Antibody variants against a Streptosporangiaceae anti-sigma factor antagonist

The binder, an antibody Fv, covers a mostly helical, arginine-rich surface of an anti-sigma factor antagonist from Streptosporangiaceae. All structures and outcomes here come from computed predictions of the interface, not from affinity measurements.

Target sequence: MNAIDTLPRSAVNATSPTLVHLSGDIDIATGPALRRRLMNTLAYSTGLLVLDLSQVTFCGAAGLGLLVGVQSRARARGITLALTRVPANVDRVLRLSGLAPHFPTTP

Starting design: VH: EVQLVQSGAEVKKPGESLKISCKGSGYSFTNYSIAWVRQMPGKGLEWMGMIDPADGVTRYSPSFQGQVTISADKSITTAYLQWSSLKASDTAMYYCARANFIDFIYLDYWGQGTLVTVSS VL: DIVMTQTPLSSPVTLGQPASISCRSSQSLVIPYDDNALSWLQQRPGQPPRLLIYKASNRFSGVPDRFSGSGAGTDFTLKISRVEAEDVGVYYCMQGLHFPFTFGGGTKVEIK

The predicted pose of the binder on its target:
Amino acid sequence: MNAIDTLPRSAVNATSPTLVHLSGDIDIATGPALRRRLMNTLAYSTGLLVLDLSQVTFCGAAGLGLLVGVQSRARARGITLALTRVPANVDRVLRLSGLAPHFPTTP
Amino acid sequence: EVQLVQSGAEVKKPGESLKISCKGSGYSFTNYSIAWVRQMPGKGLEWMGMIDPADGVTRYSPSFQGQVTISADKSITTAYLQWSSLKASDTAMYYCARANFIDFIYLDYWGQGTLVTVSS
Amino acid sequence: DIVMTQTPLSSPVTLGQPASISCRSSQSLVIPYDDNALSWLQQRPGQPPRLLIYKASNRFSGVPDRFSGSGAGTDFTLKISRVEAEDVGVYYCMQGLHFPFTFGGGTKVEIK
């Protein structure tokens, strides 16, 4: 069982964490639409937003900037942004950029 | 052009059910949330709740949780607000509005309103 | 819940003169990069609300430039540089940062 075994996003307006599955490339071309989706999702989150990166194929500098920006706005709302199922190639980019400690992860 | 068109005025008795609608057009319906806002006669605006039409997830203000149901049918670009049993205190104007969320929530386009009158 | 307090409750104004409406929030509305999660709405008599200002100072599309917003943190102001007859109505501030999102009580602008 993954460390995050949460209910899907639901009508219950309470303590349920929100889980979002990301896929494909996160880059300058795909970033704006993804940012809008994540910002919209924050409006429904109540303490924890988890991004499942298992299907992400690429995350470049624009993708890292997007994740940092979303995290800043989550923090302003008292919401923790965490990552799960981070692929090795994305994990490496996070570590090389020095951003890995800024993102809580769940197994 | 972005439009939100609401269903017509309703006159109801206490205990009756009601479902009012809000049809969006001129934009990608699933890219924006729809909020419902109540305005009681002679009063200000109250946020009731909202729905993400992409997946049907809702969030209600605490005072409206359990009092109404918000839903959407994205195939016809329509959101709904519904009561299972109306009360006289539900008499109000009800607006739908498109919620834009770039860095925070703001309501950029509004429906014309649906007047609901509940009288014994 | 964040309480939004508007003053004045009523603002009678001579045509062509300025109007100023204040909004105070019970908590800071600052968001990253020095923006603020505050918007201003106008509700003309018998009409739905419409968006005037978002991010405290950004005019929405189609809003005349006689409308301007300012302020930060907890104190915000909407100004109308020269009031026209069509500006009669009730003005609301709204915070969009902390759920549940909340509105001010409204300020009625009318021509005297």

H: and L: mark the binder's heavy and light chains, and target residues have no prefix. Numbering is sequential along each chain rather than by an antibody scheme. Each candidate is made from and compared with the current lead, initially the starting design.

Candidate 1 combines H:I102→V, L:L97→V and L:H98→N. H:I102, in CDR-H3, forms a backbone hydrogen bond to R35, while in CDR-L3, L:L97 grazes A76 and R77 and L:H98 rests against R77. The result is a predicted loss, with no reliable pose. All three side chains shrink, which may leave the interface less well filled.

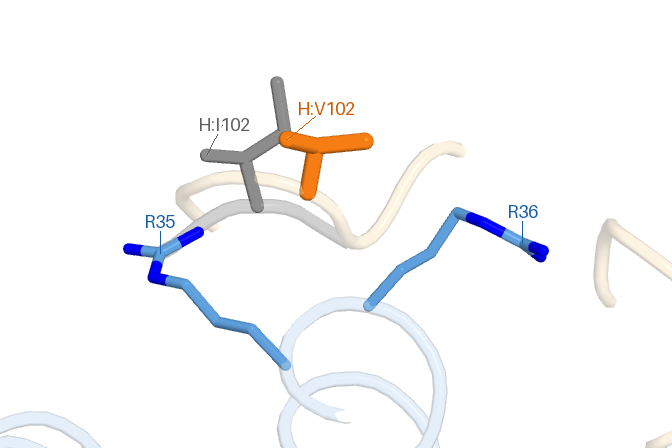
H:I102→V beside R35 and R36, with the old side chain gray, the new one orange and target residues blue. These views use one predicted model apiece and draw its polar contacts as dashes; the text follows the consensus of the predictions, so the two can differ.

Candidate 2 introduces H:D52→W and H:I105→W. H:D52, in CDR-H2, makes a salt bridge with R9, hydrogen-bonds to N40, and holds Y44 through packing and a backbone hydrogen bond. H:I105 lies against A43. A predicted loss follows, and the binder's placement is uncertain. Either the missing carboxylate or the added bulk could be responsible.

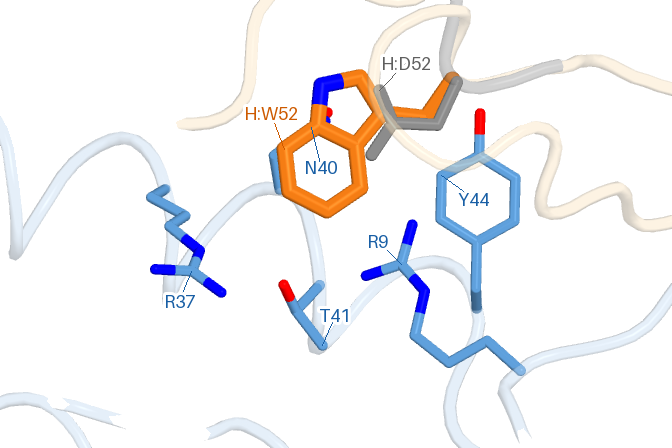
H:D52→W overlaid on the current lead's pose, with R9, R37, N40, T41 and Y44.

Candidate 3 pairs H:Y32→F, at a CDR-H1 residue that brushes R36, with H:D103→E, at one that forms salt bridges with R35 and R73. The predicted loss is large, and no dependable pose emerges. Glutamate may carry the charge too far out, or the tyrosine hydroxyl may matter, but the two effects are not separated.

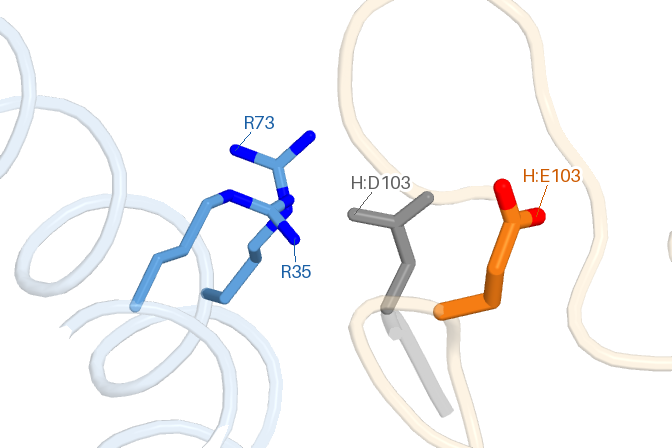
H:D103→E overlaid on the current lead's pose, with R35 and R73.

Candidate 4 carries only L:Y33→S, where the CDR-L1 tyrosine lightly touches R73. It gives a large predicted loss and cannot be placed reliably. So slight a contact does not explain this, though the ring may support the loop's shape.

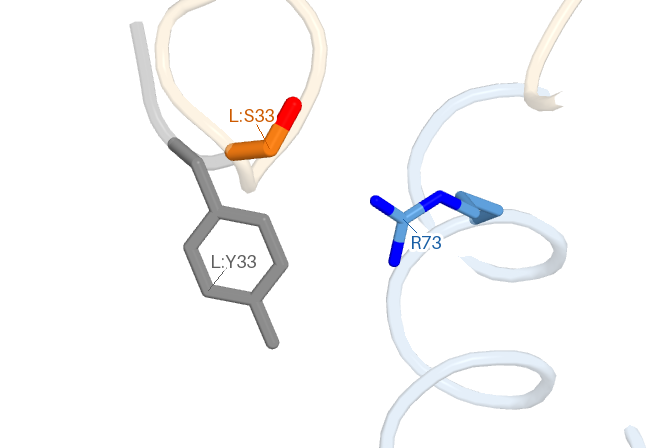
L:Y33→S overlaid on the current lead's pose, with R73.

Candidate 5 makes H:V57→D, L:Y33→G and L:F99→Y. H:V57 sits against R9 and Y44, L:Y33 skims R73, and L:F99 has no consistent target contact. Together they bring a large predicted loss, leaving the new contacts unresolved. Removing the L:Y33 ring again may contribute, as may putting a charge against Y44.

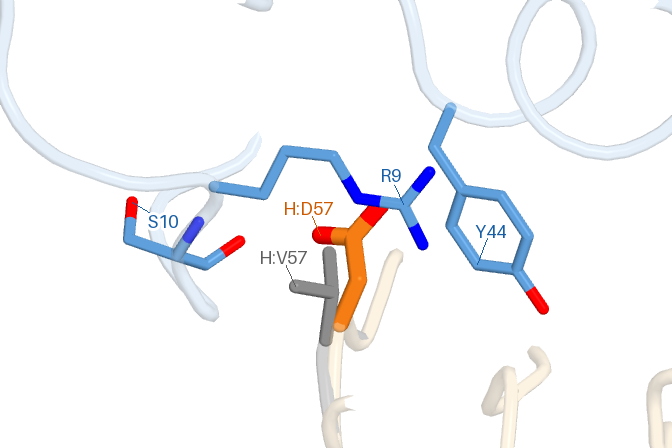
H:V57→D overlaid on the current lead's pose, with R9, S10 and Y44.

Candidate 6 is L:G96→W, at a CDR-L3 glycine in marginal contact with R77. This mutation causes a large predicted loss, without a trustworthy pose. There may be no room for an indole, or the loop may need glycine's backbone freedom.

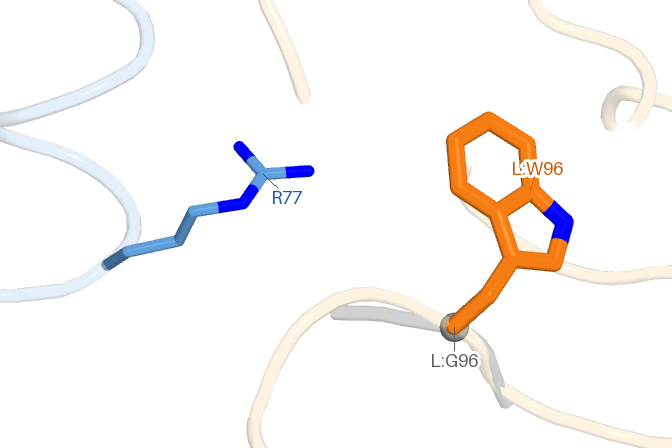
L:G96→W overlaid on the current lead's pose, with R77.

Candidate 7, H:D52→M, replaces the aspartate that engages R9, N40 and Y44. A large predicted loss results, and the binding geometry is unclear. Methionine cannot form a salt bridge and is a poor hydrogen-bond partner, which suggests, consistent with candidate 2, that a compact acid suits this site.

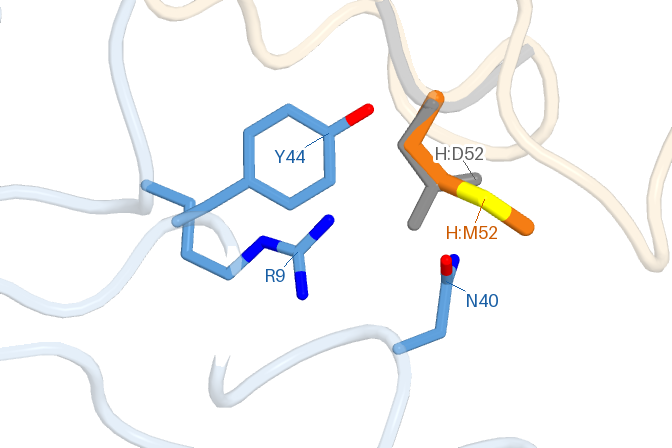
H:D52→M overlaid on the current lead's pose, with R9, N40 and Y44.

Candidate 8 is H:I102→W, at the residue whose backbone bonds to R35. It yields a predicted gain and becomes the current lead. Tryptophan keeps that bond and adds packing against R35 and R36, probably because its broad ring covers the long arginine side chains well.

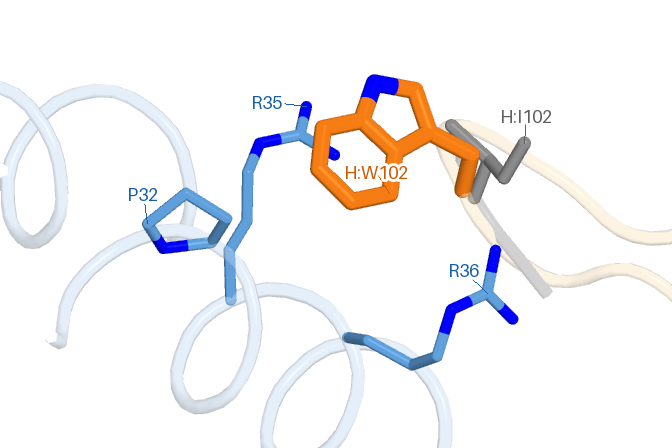
H:I102→W with target residues P32, R35 and R36.

Candidate 9 joins H:V57→H with H:I105→E. The valine contacts R9 and Y44, while the isoleucine now just reaches R77. The pair produces a predicted loss and no well-defined pose. Both mutations make a hydrophobic side chain polar, perhaps at a desolvation cost that nearby arginines do not repay.

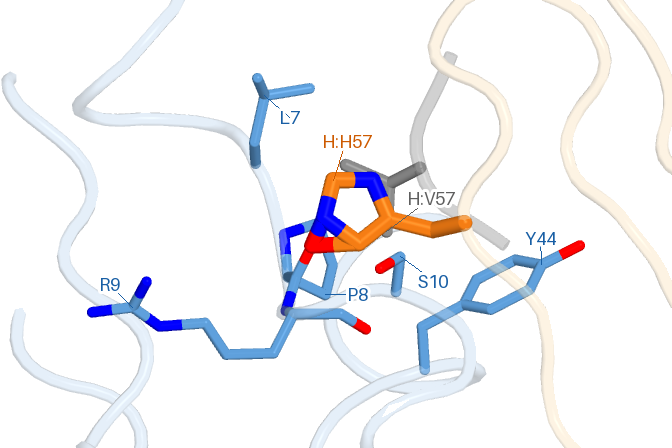
H:V57→H with L7, P8, R9, S10 and Y44.

Candidate 10 comprises H:I51→T, H:F101→N and H:W102→V. H:I51 has a backbone hydrogen bond to Y44, H:F101 lies across M39, N40 and A43, and H:W102 covers R35 and R36 while bonding to R35. Here the predicted loss is large, and contacts cannot be assigned. Stripping two aromatic rings from CDR-H3 is a plausible cause, although H:I51→T may share the blame.

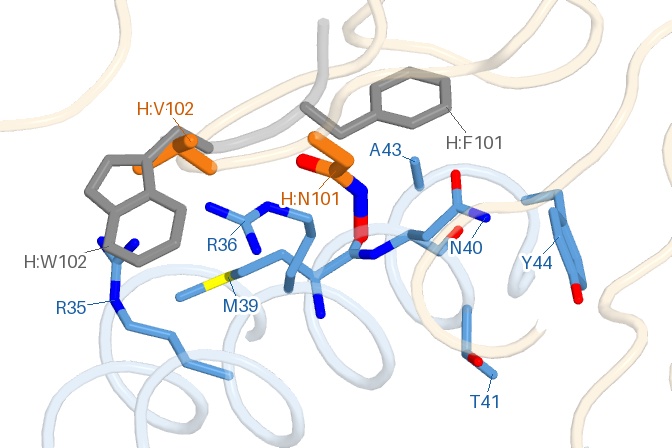
H:F101→N and H:W102→V with R35, R36, M39, N40, T41, A43 and Y44.

Candidate 11 brings together H:A54→F, L:P32→S and L:H98→M. H:A54 grazes R37, L:P32 rests on S72 and R73, and L:H98 now only brushes A76 and R77. A large predicted gain makes this the current lead. H:F54 packs against R37, L:S32 hydrogen-bonds to R73, and L:M98 lies along R77, which also gains a backbone hydrogen bond from L:L97. These additions apparently outweigh losing a salt bridge between H:D55 and R37 and the packing of L:Y33 against R73. No single mutation can take the credit.

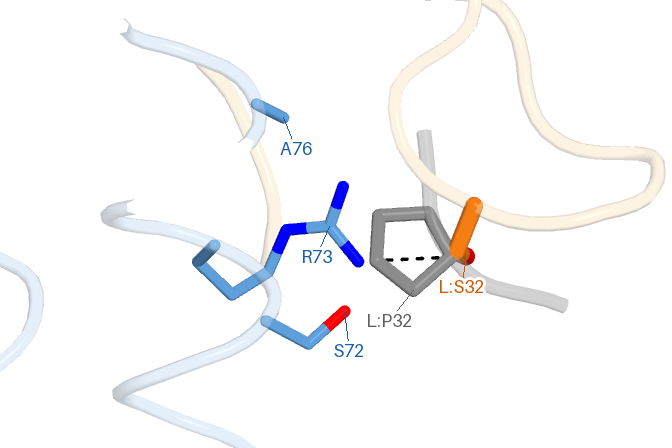
L:P32→S with S72, R73 and A76.

Candidate 12 contains H:T58→L, H:R59→N and L:L97→W. H:T58 scarcely meets Y44, whereas H:R59 lies against it and hydrogen-bonds to the A43 backbone. L:L97 contacts A76 and bonds to R77. The outcome is a large predicted loss with no credible pose. Asparagine may be too short to stand in for arginine, and tryptophan may crowd A76.

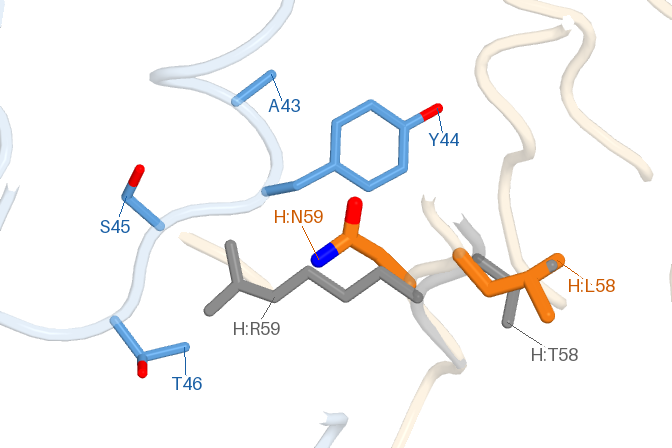
H:R59→N and H:T58→L overlaid on the current lead's pose, with A43, Y44, S45 and T46.

Candidate 13 applies H:S33→M, H:V57→K and H:R59→T around Y44. The serine hydrogen-bonds to this tyrosine, the other two flank it, and H:R59 also bonds to the A43 backbone. The set incurs a large predicted loss, and its placement is unreliable. It probably disrupts the pocket for Y44, and the lysine may also repel R9.

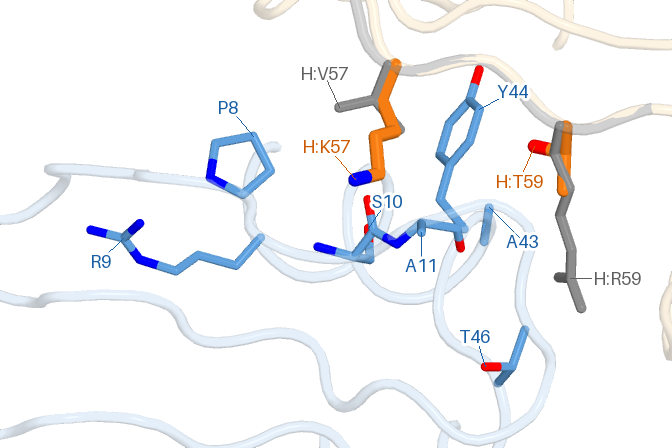
H:V57→K and H:R59→T overlaid on the current lead's pose, with target residues including R9, A43 and Y44.

Candidate 14 couples H:W102→I with H:I105→G. The tryptophan contacts target P32, R35 and R36 and has its backbone bond to R35, while H:I105 lightly touches A43 and R77. This is a predicted gain, and both mutations pass into the current lead. H:I102 retains the bond and packs against R36, H:G105 grazes R77, and H:F101 loses its packing with N40. These contacts do not explain the gain. Since tryptophan was favored in candidate 8, glycine may let the loop settle differently, or the intervening mutations may have changed what fits.

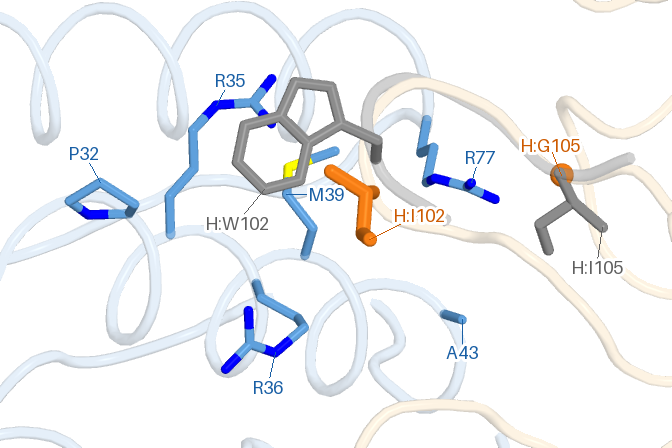
H:W102→I and H:I105→G with target residues P32, R35, R36, M39, A43 and R77.

Candidate 15 is H:I102→R, replacing the isoleucine that bonds to R35 and leans on R36. It shows a large predicted loss and has no dependable pose. Repulsion from those two arginines is a likely reason.

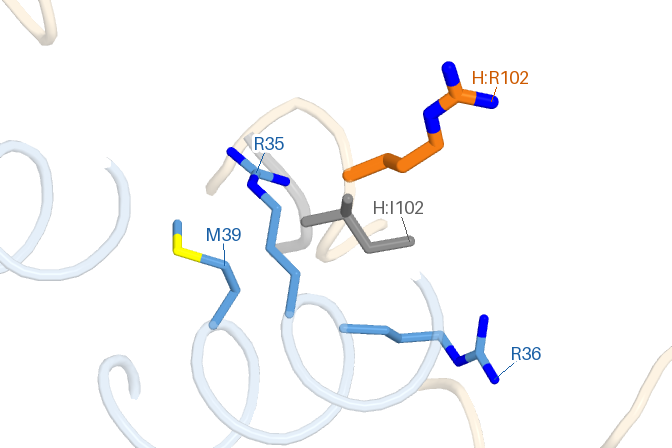
H:I102→R overlaid on the current lead's pose, with R35, R36 and M39.

Candidate 14 is the best overall, with a confidently modelled interface and a large predicted gain over the start. It carries H:A54→F, H:I105→G, L:P32→S and L:H98→M.

Final design: VH: EVQLVQSGAEVKKPGESLKISCKGSGYSFTNYSIAWVRQMPGKGLEWMGMIDPFDGVTRYSPSFQGQVTISADKSITTAYLQWSSLKASDTAMYYCARANFIDFGYLDYWGQGTLVTVSS VL: DIVMTQTPLSSPVTLGQPASISCRSSQSLVISYDDNALSWLQQRPGQPPRLLIYKASNRFSGVPDRFSGSGAGTDFTLKISRVEAEDVGVYYCMQGLMFPFTFGGGTKVEIK

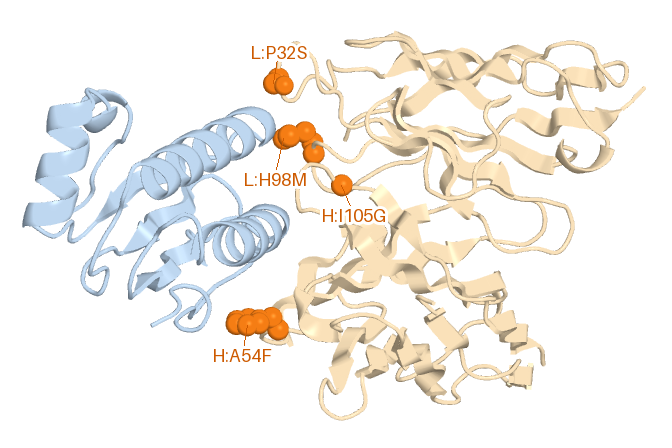
The final complex, with the target pale blue, the binder pale orange and side chains that differ from the start as orange spheres.

The predictions favor a binder that surrounds Y44 with a small hydrogen-bonding residue at H:S33, hydrophobic side chains at H:M50 and H:V57, and the long H:R59, while H:F101 covers neighboring A43. The target's arginines take short acids, with H:D52 pairing with R37 in the final model, H:D103 with R35 and L:D35 with R73. They also take nonpolar packing, from H:F54 on R37, H:I102 on R36, L:I31 on R73 and L:M98 on R77. Backbone hydrogen bonds from L:G96 and L:L97 further hold R77. The small H:G105 and L:S32 are favored only as parts of combinations.

The clearest things to avoid, each a large predicted loss alone, are a nonpolar replacement for H:D52, a positive charge at H:I102, bulk at L:G96 and removal of the L:Y33 ring. The latter two suggest that a residue making little contact with the target is not necessarily free to change.